Substitutions in a minibinder against a Paracoccaceae DEAD/DEAH box helicase

Target, a DEAD/DEAH box helicase from a Paracoccaceae bacterium: MGQVNSVGDNIVQSTQFVSKDGKFEMLVDALREHDQSAIVFMNSKFATEKMAKRLKSAGITAEAIHGDLRQSKRERVISNLRDNKFRVLVATDVAARGIDVPHIHQVINFDLPRQTEDYIHRIGRTGRNGAQGIALNLATRDDMEKLNDIERLINPNAAKSAHNRPAGKPARKKPQAKGRWRNKKSNRARAA

Starting binder: SNSFVYTITVDGSTTDEEIDEQADEMIKDLRKRGSKRLSEEEIEEWIELMDYVVRILKGLLNN

The two are predicted to dock like this:
């Protein structure tokens, strides 16, 4: 019934690998490809307020919610989103939980979530009632440790096994970077 | 802008093989074009990040 580590079939998920300095431009480009509602996830309360101001300066209506807002303010922001008085909600995970936001078209993970359950919860804000949903993830090299941690949660046995094996076959793992191209051509080429 | 951008896109019907094909193309391109702007170590860090995302996506779609 309830899935812990799964995502709905009707969500298109894109991950863009981009430098940290390029993230805001990518966000704005994504938001300008359509004019429908979106939710942008940030990992800190300060980041939500700063991002909402940046989006407004770029001509995109946006409001922040996070855990430090009074309940009445949170209710007002959600009511205004429901009434289409602004387009982009900028949120933390805590503030977004329990929000029944109709008509969200796109979820943007400007900051990658810290765990798989947060990811599933975030993207579950789109793709409802049979509608196609869109999720966009912006990944930078600063996210390496976070992604390592998330992968271990999804597949703890494989991660442990991978760390114990030398670079080699039959899975033909890449050893670290040093012999990588040889191993890549033989090992990661895939079944394609 | 002039920053490189690589993208992997999946949905409920995307296979592990299709994910690998996307990753291979972007990694091949990164090695070719990235060497003009990034150190070898930086390129390998990007590839490692991409590999983590690939494994995460496969896990999410197969569960």
């Amino acid at each position: 019934m309830g899935q812990v580590n799964s995502v709905g079939d009707n969500i298109v998920q894109s991950t863009q690998f981009v430098s940290k300095d390029g993230k805001f431009e990518m966000l704005v480009d994504a938001l300008r490809e359509h004019d429908q509602s979106a939710i942008v996830f940030m990992n800190s309360k300060f980041a939500t307020e700063k991002m909402a101001k940046r989006l407004k300066s770029a001509g995109i209506t946006a409001e922040a919610i996070h855990g430090d807002l009074r309940q009445s303010k949170r209710e007002r922001v959600i009511s205004n989103l429901r009434d289409n008085k602004f387009r982009v909600l900028v949120a933390t995970d805590v503030a977004a939980r329990g929000i029944d936001v109709p008509h969200i078209h796109q979820v943007i993970n400007f900051d990658l979530p810290r765990q798989t359950e947060d990811y599933i919860h975030r993207i579950g804000r789109t793709g409802r009632n049979g509608a196609q949903g869109i999720a966009l993830n912006l990944a930078t090299r600063d996210d390496m440790e976070k992604l390592n941690d998330i992968e271990r949660l999804i597949n703890p046995n494989a991660a442990k096994s991978a760390h114990n094996r030398p670079a080699g076959k039959p899975a033909r793992k890449k050893p670290q970077a040093k012999g990588r191209w040889r191993n890549k051509k033989s090992n990661r080429a895939r079944a394609a | 802008s002039n920053s490189f951008v690589y993208t992997i896109t999946v949905d409920g019907s995307t296979t592990d093989e299709e994910i690998d094909e996307q990753a291979d193309e972007m990694i091949k391109d990164l090695r070719k074009r990235g060497s003009k702007r990034l150190s070898e170590e930086e390129i390998e860090e990007w590839i490692e990040l991409m590999d983590y995302v690939v494994r995460i996506l496969k896990g999410l779609l197969n569960n």

All structures and binding outcomes here are predictions from modelled interfaces, not measurements.

1. E42W+L49A+L61F. Binder E42 forms a salt bridge with target R141, L49 packs against target F17, A139, T140, M144 and L147, and L61 grazes target Q13. Swapped into the starting binder, our first working design, these substitutions severely impair predicted binding. No reliable pose emerges. Losing both a charge pair and a central hydrophobic side chain is a plausible cause, though the effects cannot be separated.

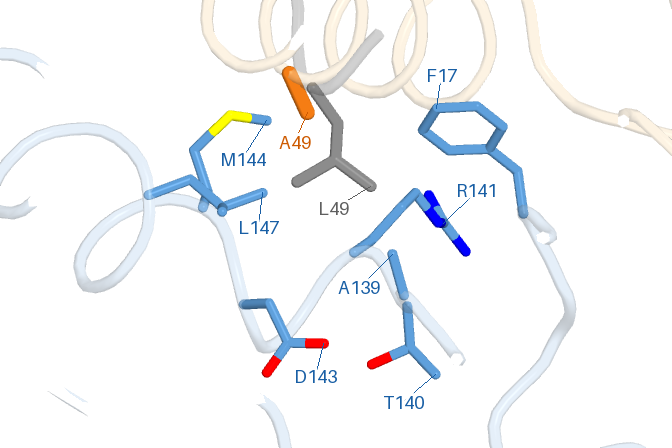
L49A overlaid on the earlier pose near target F17, M144 and L147, with the old side chain gray, the new one orange and target residues blue. These views use one predicted model apiece and draw its polar contacts as dashes; a bond that most other predictions lack is treated as absent in the text.

2. E44K+M50Q+D51E. Binder M50 rests on target F17, while E44 and D51 have no lasting target contact. Modelling suggests the binder loses much of its affinity, and it cannot be placed with confidence. I suspect M50Q, which puts a polar amide where a greasy side chain covered an aromatic ring, but it is not tested alone.

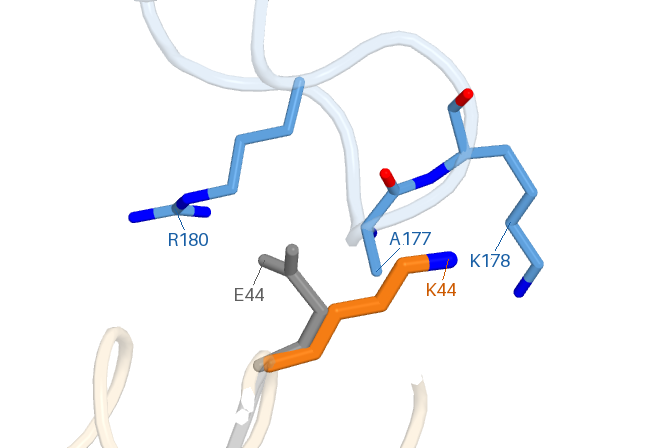
E44K overlaid on the earlier pose near target A177, K178 and R180.

3. E44L+Y52A+L57A. Binder Y52 lies along a target helix, touching M144, L147, N148 and E151 and hydrogen bonding to N148. L57 brushes target Q13, and E44 has no steady partner. The predicted interaction is far weaker than the working design's. The pose shifts, A52 hardly reaches the helix, and neither L44 nor A57 holds a contact. Cutting two large side chains down to methyl groups may leave the binder's second helix underpacked.

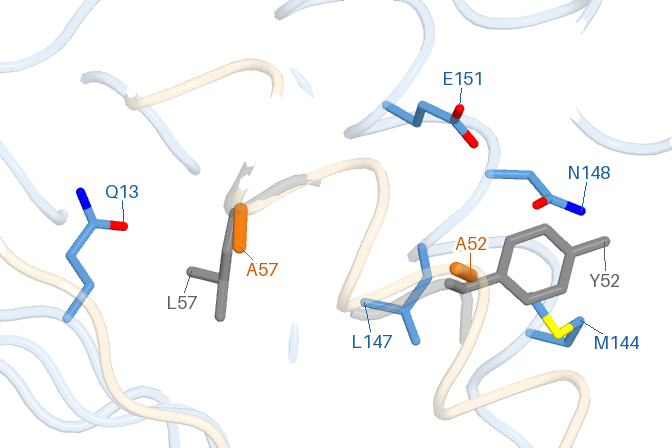
Y52A and L57A with target Q13, M144, L147, N148 and E151.

4. N63Q. The binder's last residue only skims target N5, S6 and I154. This substitution leaves predicted affinity about the same. The longer Q63 hydrogen bonds to the backbone of target I154, but a bond at an exposed chain end probably gains little over one to water. We keep N63.

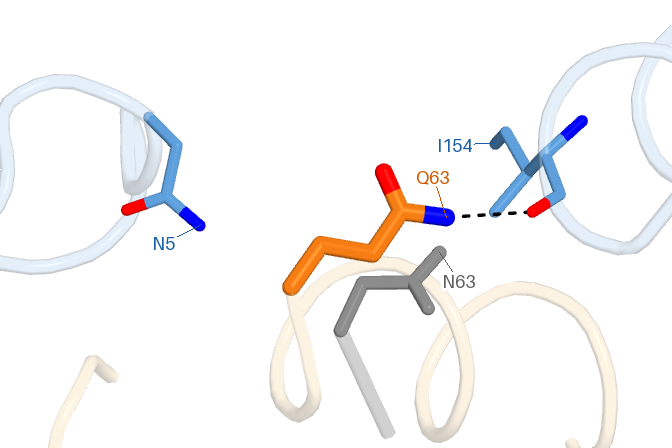
N63Q beside target N5 and I154.

5. L60F. Binder L60, near the end of the second helix, packs against target Y119 and I154. Predicted binding is essentially preserved. The pose adjusts, and F60 reaches target T116 and I120 as well as the old partners. This largely hydrophobic patch seems to accept a ring without rewarding it here, so L60 stays for now.

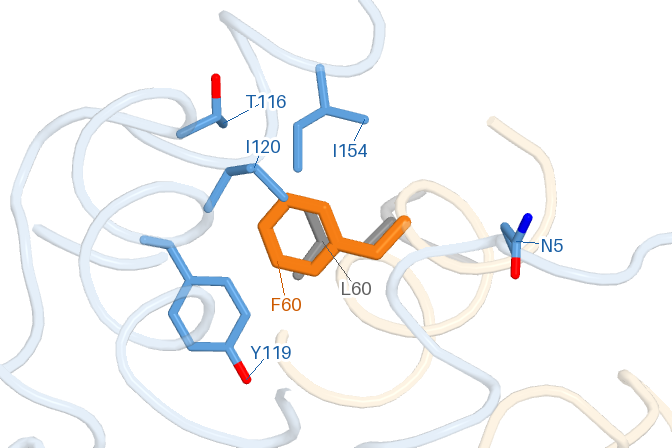
L60F among target T116, Y119, I120 and I154.

6. E17Y+E42K+E44N. Of these binder residues, only E42 has a steady partner, target R141. With all three substitutions, the complex is expected to be much less stable. The model finds no convincing arrangement. E42K would turn a salt bridge into repulsion between positive charges, a reasonable explanation, although the other two may contribute.

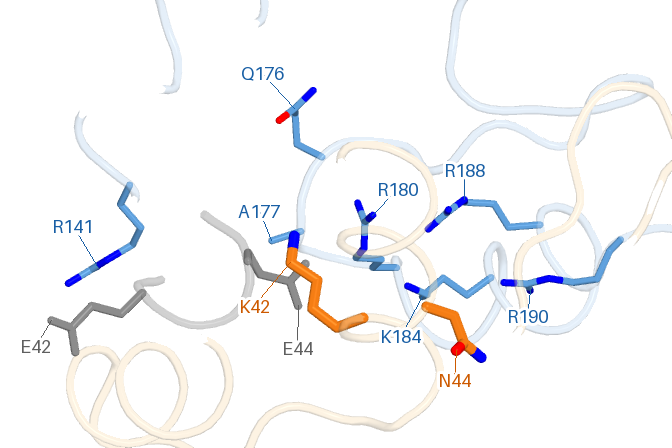
E42K and E44N overlaid on the earlier pose, with target residues including R141, R180 and K184.

7. L60R. This again replaces the binder leucine that sits against target Y119 and I154. In the working design, the substitution sharply impairs predicted binding. No dependable pose remains, and this time a single residue is responsible. Since leucine and phenylalanine both fit, the likely problem is the cost of burying a charge among nonpolar side chains.

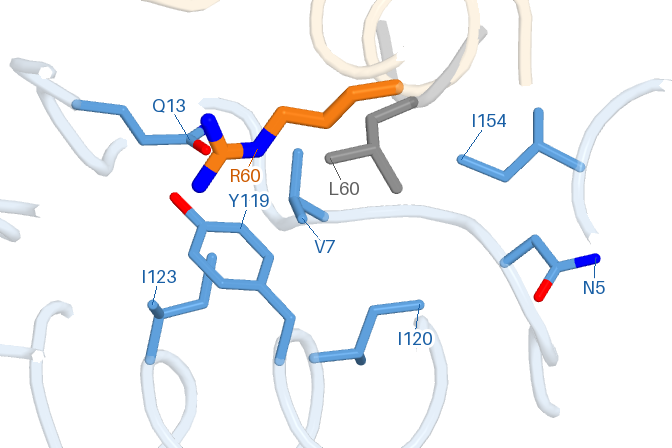
L60R overlaid on the earlier pose near target Y119, I120, I123 and I154.

8. E44A. Binder E44, in the second helix, makes no consistent target contact. Modelling suggests the binder retains its affinity. A44 has no partner either, though the pose shifts and binder R55 gains a backbone hydrogen bond with target N155. We keep E44, but its apparent dispensability points toward the other substitutions in mutants 2, 3 and 6.

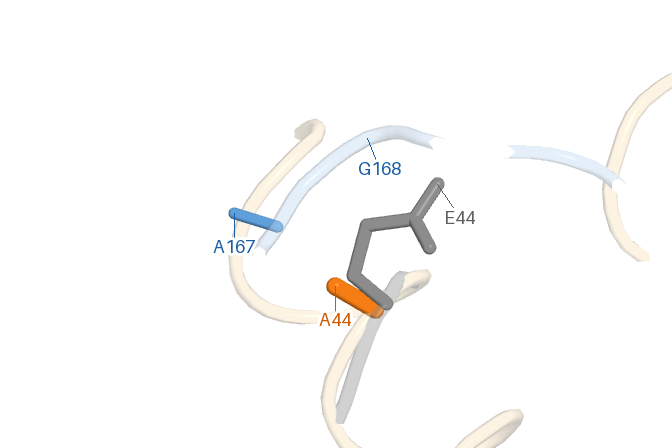
E44A near target A167 and G168, with the old binder overlaid on the new pose.

9. L61E. Binder L61 has only a glancing contact with target Q13. Carrying L61E, the binder forms a predicted interaction that roughly matches the working design's. The pose moves and E61 holds no target contact. Charge is probably tolerated here, unlike at position 60, because it can remain in water. The substitution is not retained.

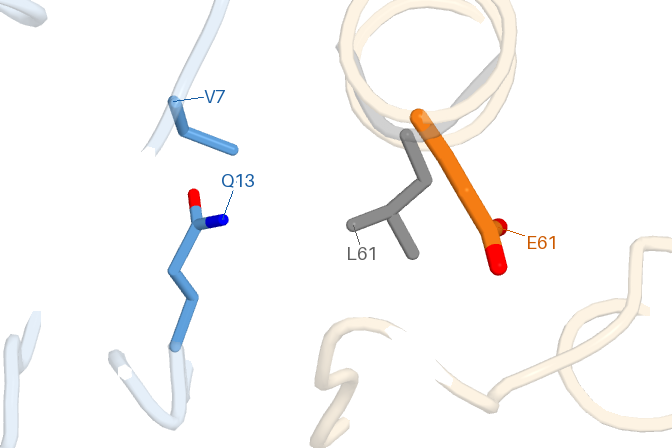
L61E near target V7 and Q13.

10. L57G+L60E+L61F. Binder L57 and L61 lightly touch target Q13, while L60 contacts target Y119 and I154. Together these substitutions greatly decrease predicted affinity. The binding mode becomes uncertain. A charge at position 60 echoes mutant 7, but glycine at 57 could also loosen the helix.

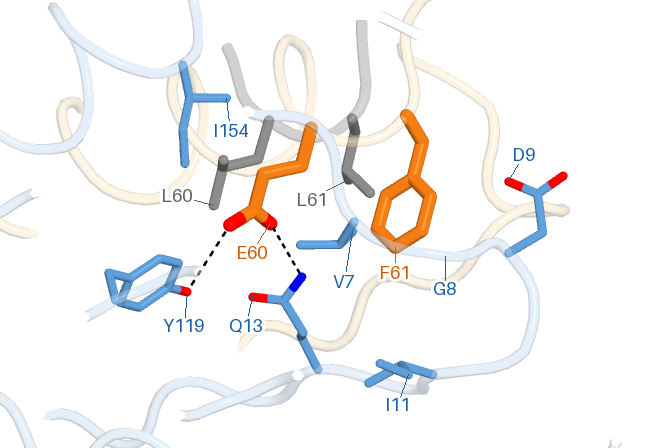
L60E and L61F with target residues including Q13, Y119 and I154.

11. V10A. Binder V10, in the strand that pairs with a target strand, both packs against target Q13 and hydrogen bonds to it through the backbone. Predicted binding holds about level. A10 loses the packing but keeps the bond, which needs no particular side chain and may be the contact that matters. The pose shifts, and binder R55 again makes a backbone hydrogen bond with target N155. We continue with V10.

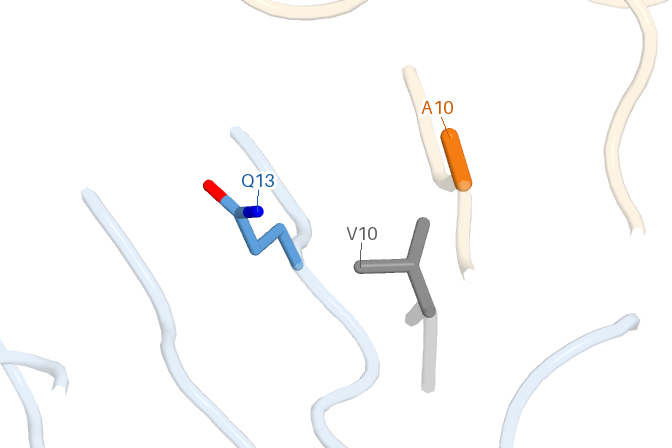
V10A beside target Q13.

12. V10P+D20E+I27L. Binder V10 pairs with target Q13, whereas D20 and I27, in the first helix, have no steady target contacts. This mutant's complex is predicted to be far less stable. No trustworthy pose is found. Proline lacks a backbone NH and fits strands poorly, so it could break the pairing that alanine preserves. The two conservative substitutions cannot be ruled out.

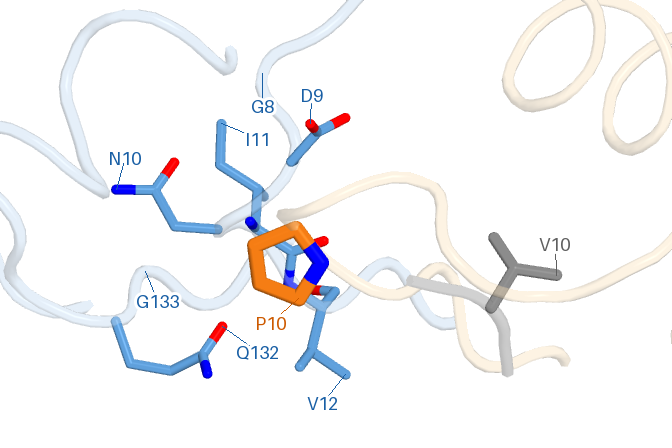
V10P overlaid on the earlier pose near target N10, I11 and V12.

13. E21N. Binder E21 sits in the first helix without a persistent target partner. Swapping in asparagine does not appreciably alter predicted binding. N21 finds no partner either, so the charge here seems to matter little. The working design is still the starting binder.

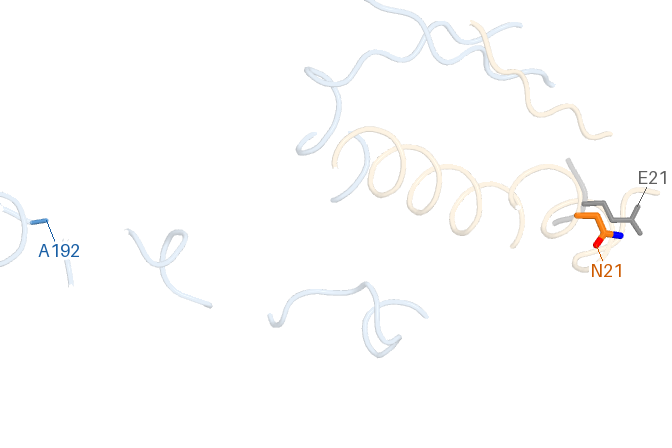
E21N with target A192.

14. S35P+Y52V+L60F. Binder S35 has no steady target contact, Y52 lies across target M144, L147, N148 and E151, and L60 meets target Y119 and I154. Modelling suggests the binder gains affinity, and this becomes the working design. In the shifted pose, P35 makes no contact, V52 packs only on target L147, and F60 meets target V7, Y119, I120 and I154. Binder R55 gains the backbone hydrogen bond with target N155.

So the tyrosine and its bond to N148 are dispensable in this combination. Perhaps a smaller but still hydrophobic residue at 52 lets the helix settle in a way that suits F60. L60F alone was neutral, however, and no single substitution can take the credit.

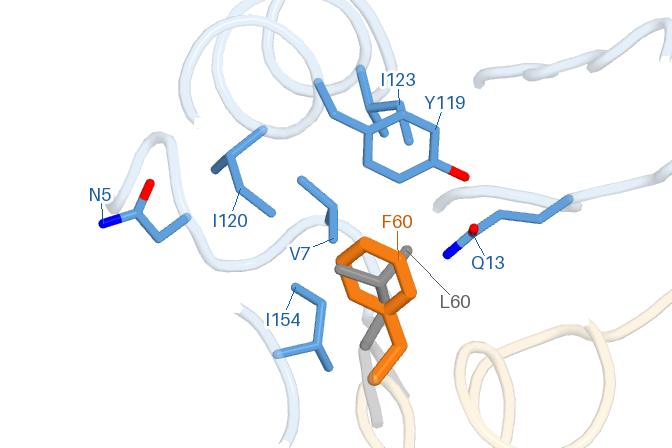
L60F among target V7, Y119, I120 and I154.

15. V10A, on the new working design. Binder V10 now contacts target Q13 only through the backbone hydrogen bond. Carrying V10A, the binder forms a stronger predicted interaction, and the substitution is kept. A10 preserves that bond, while binder F60 trades target V7 for I123. Valine had no packing on Q13 left to lose, and removing its bulk may let F60 seat better. That could explain the difference from mutant 11, though the link is indirect.

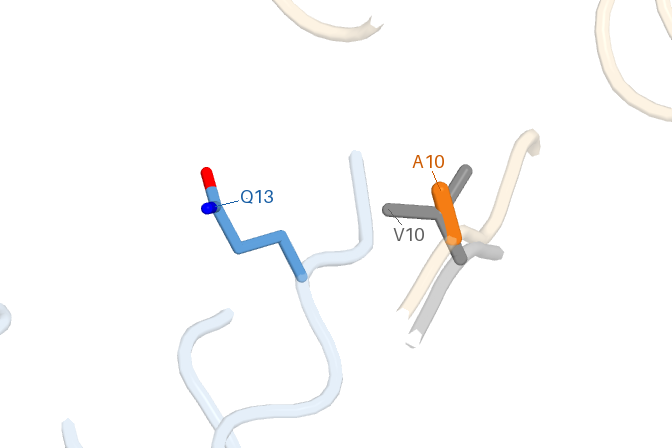
V10A beside target Q13, with the old binder overlaid on the new pose.

16. N63Q. In the working design, binder N63 now hydrogen bonds to the backbone of target I154. The substitution leaves predicted affinity essentially unchanged. Q63 has no steady contact, so losing this bond seems to matter as little as gaining it did in mutant 4. N63 stays.

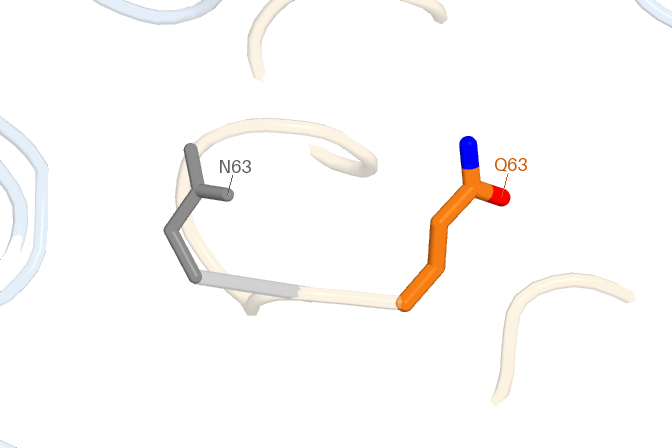
N63Q with the old binder overlaid on the new pose and no target residue close enough to show.

The best design overall is mutant 15, which carries V10A+S35P+Y52V+L60F. It has a confidently modelled interface and is predicted to bind better than the starting binder.

Final binder: SNSFVYTITADGSTTDEEIDEQADEMIKDLRKRGPKRLSEEEIEEWIELMDVVVRILKGFLNN

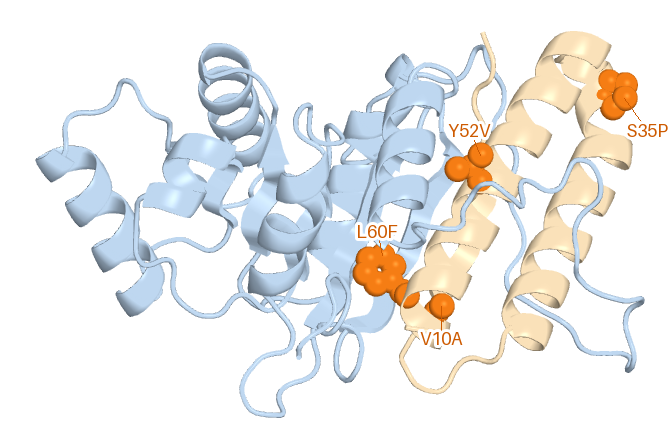
The final complex, with the target pale blue, the binder pale orange and side chains that differ from the start as orange spheres.

For this target, the predictions favor a binder strand paired with a target strand, with a helix packed alongside. Binder Y6, I8 and A10 make backbone hydrogen bonds to target F17, T15 and Q13. Position 10 does best with a small residue in the final setting, and proline is best avoided there.

Binder W46, L49, M50, V52, V53 and I56 form a hydrophobic face over target F17, M144 and L147. The models favor keeping it nonpolar and well filled, with valine sufficient at 52, although the evidence against alanine or glutamine on this face comes from combined substitutions. Binder F4, Y6, L30 and R33 also pack on target W181 in the final model, a contact that goes untested.

At the edges, the modelled interface pairs acidic binder residues 42 and 45 with target R141, and a basic residue at 55 with target E151. Positions 21, 44, 61 and 63 each tolerate the single substitution tried. The clearest predicted preference is at binder position 60: put leucine or phenylalanine against target Y119 and I154, and keep charge out.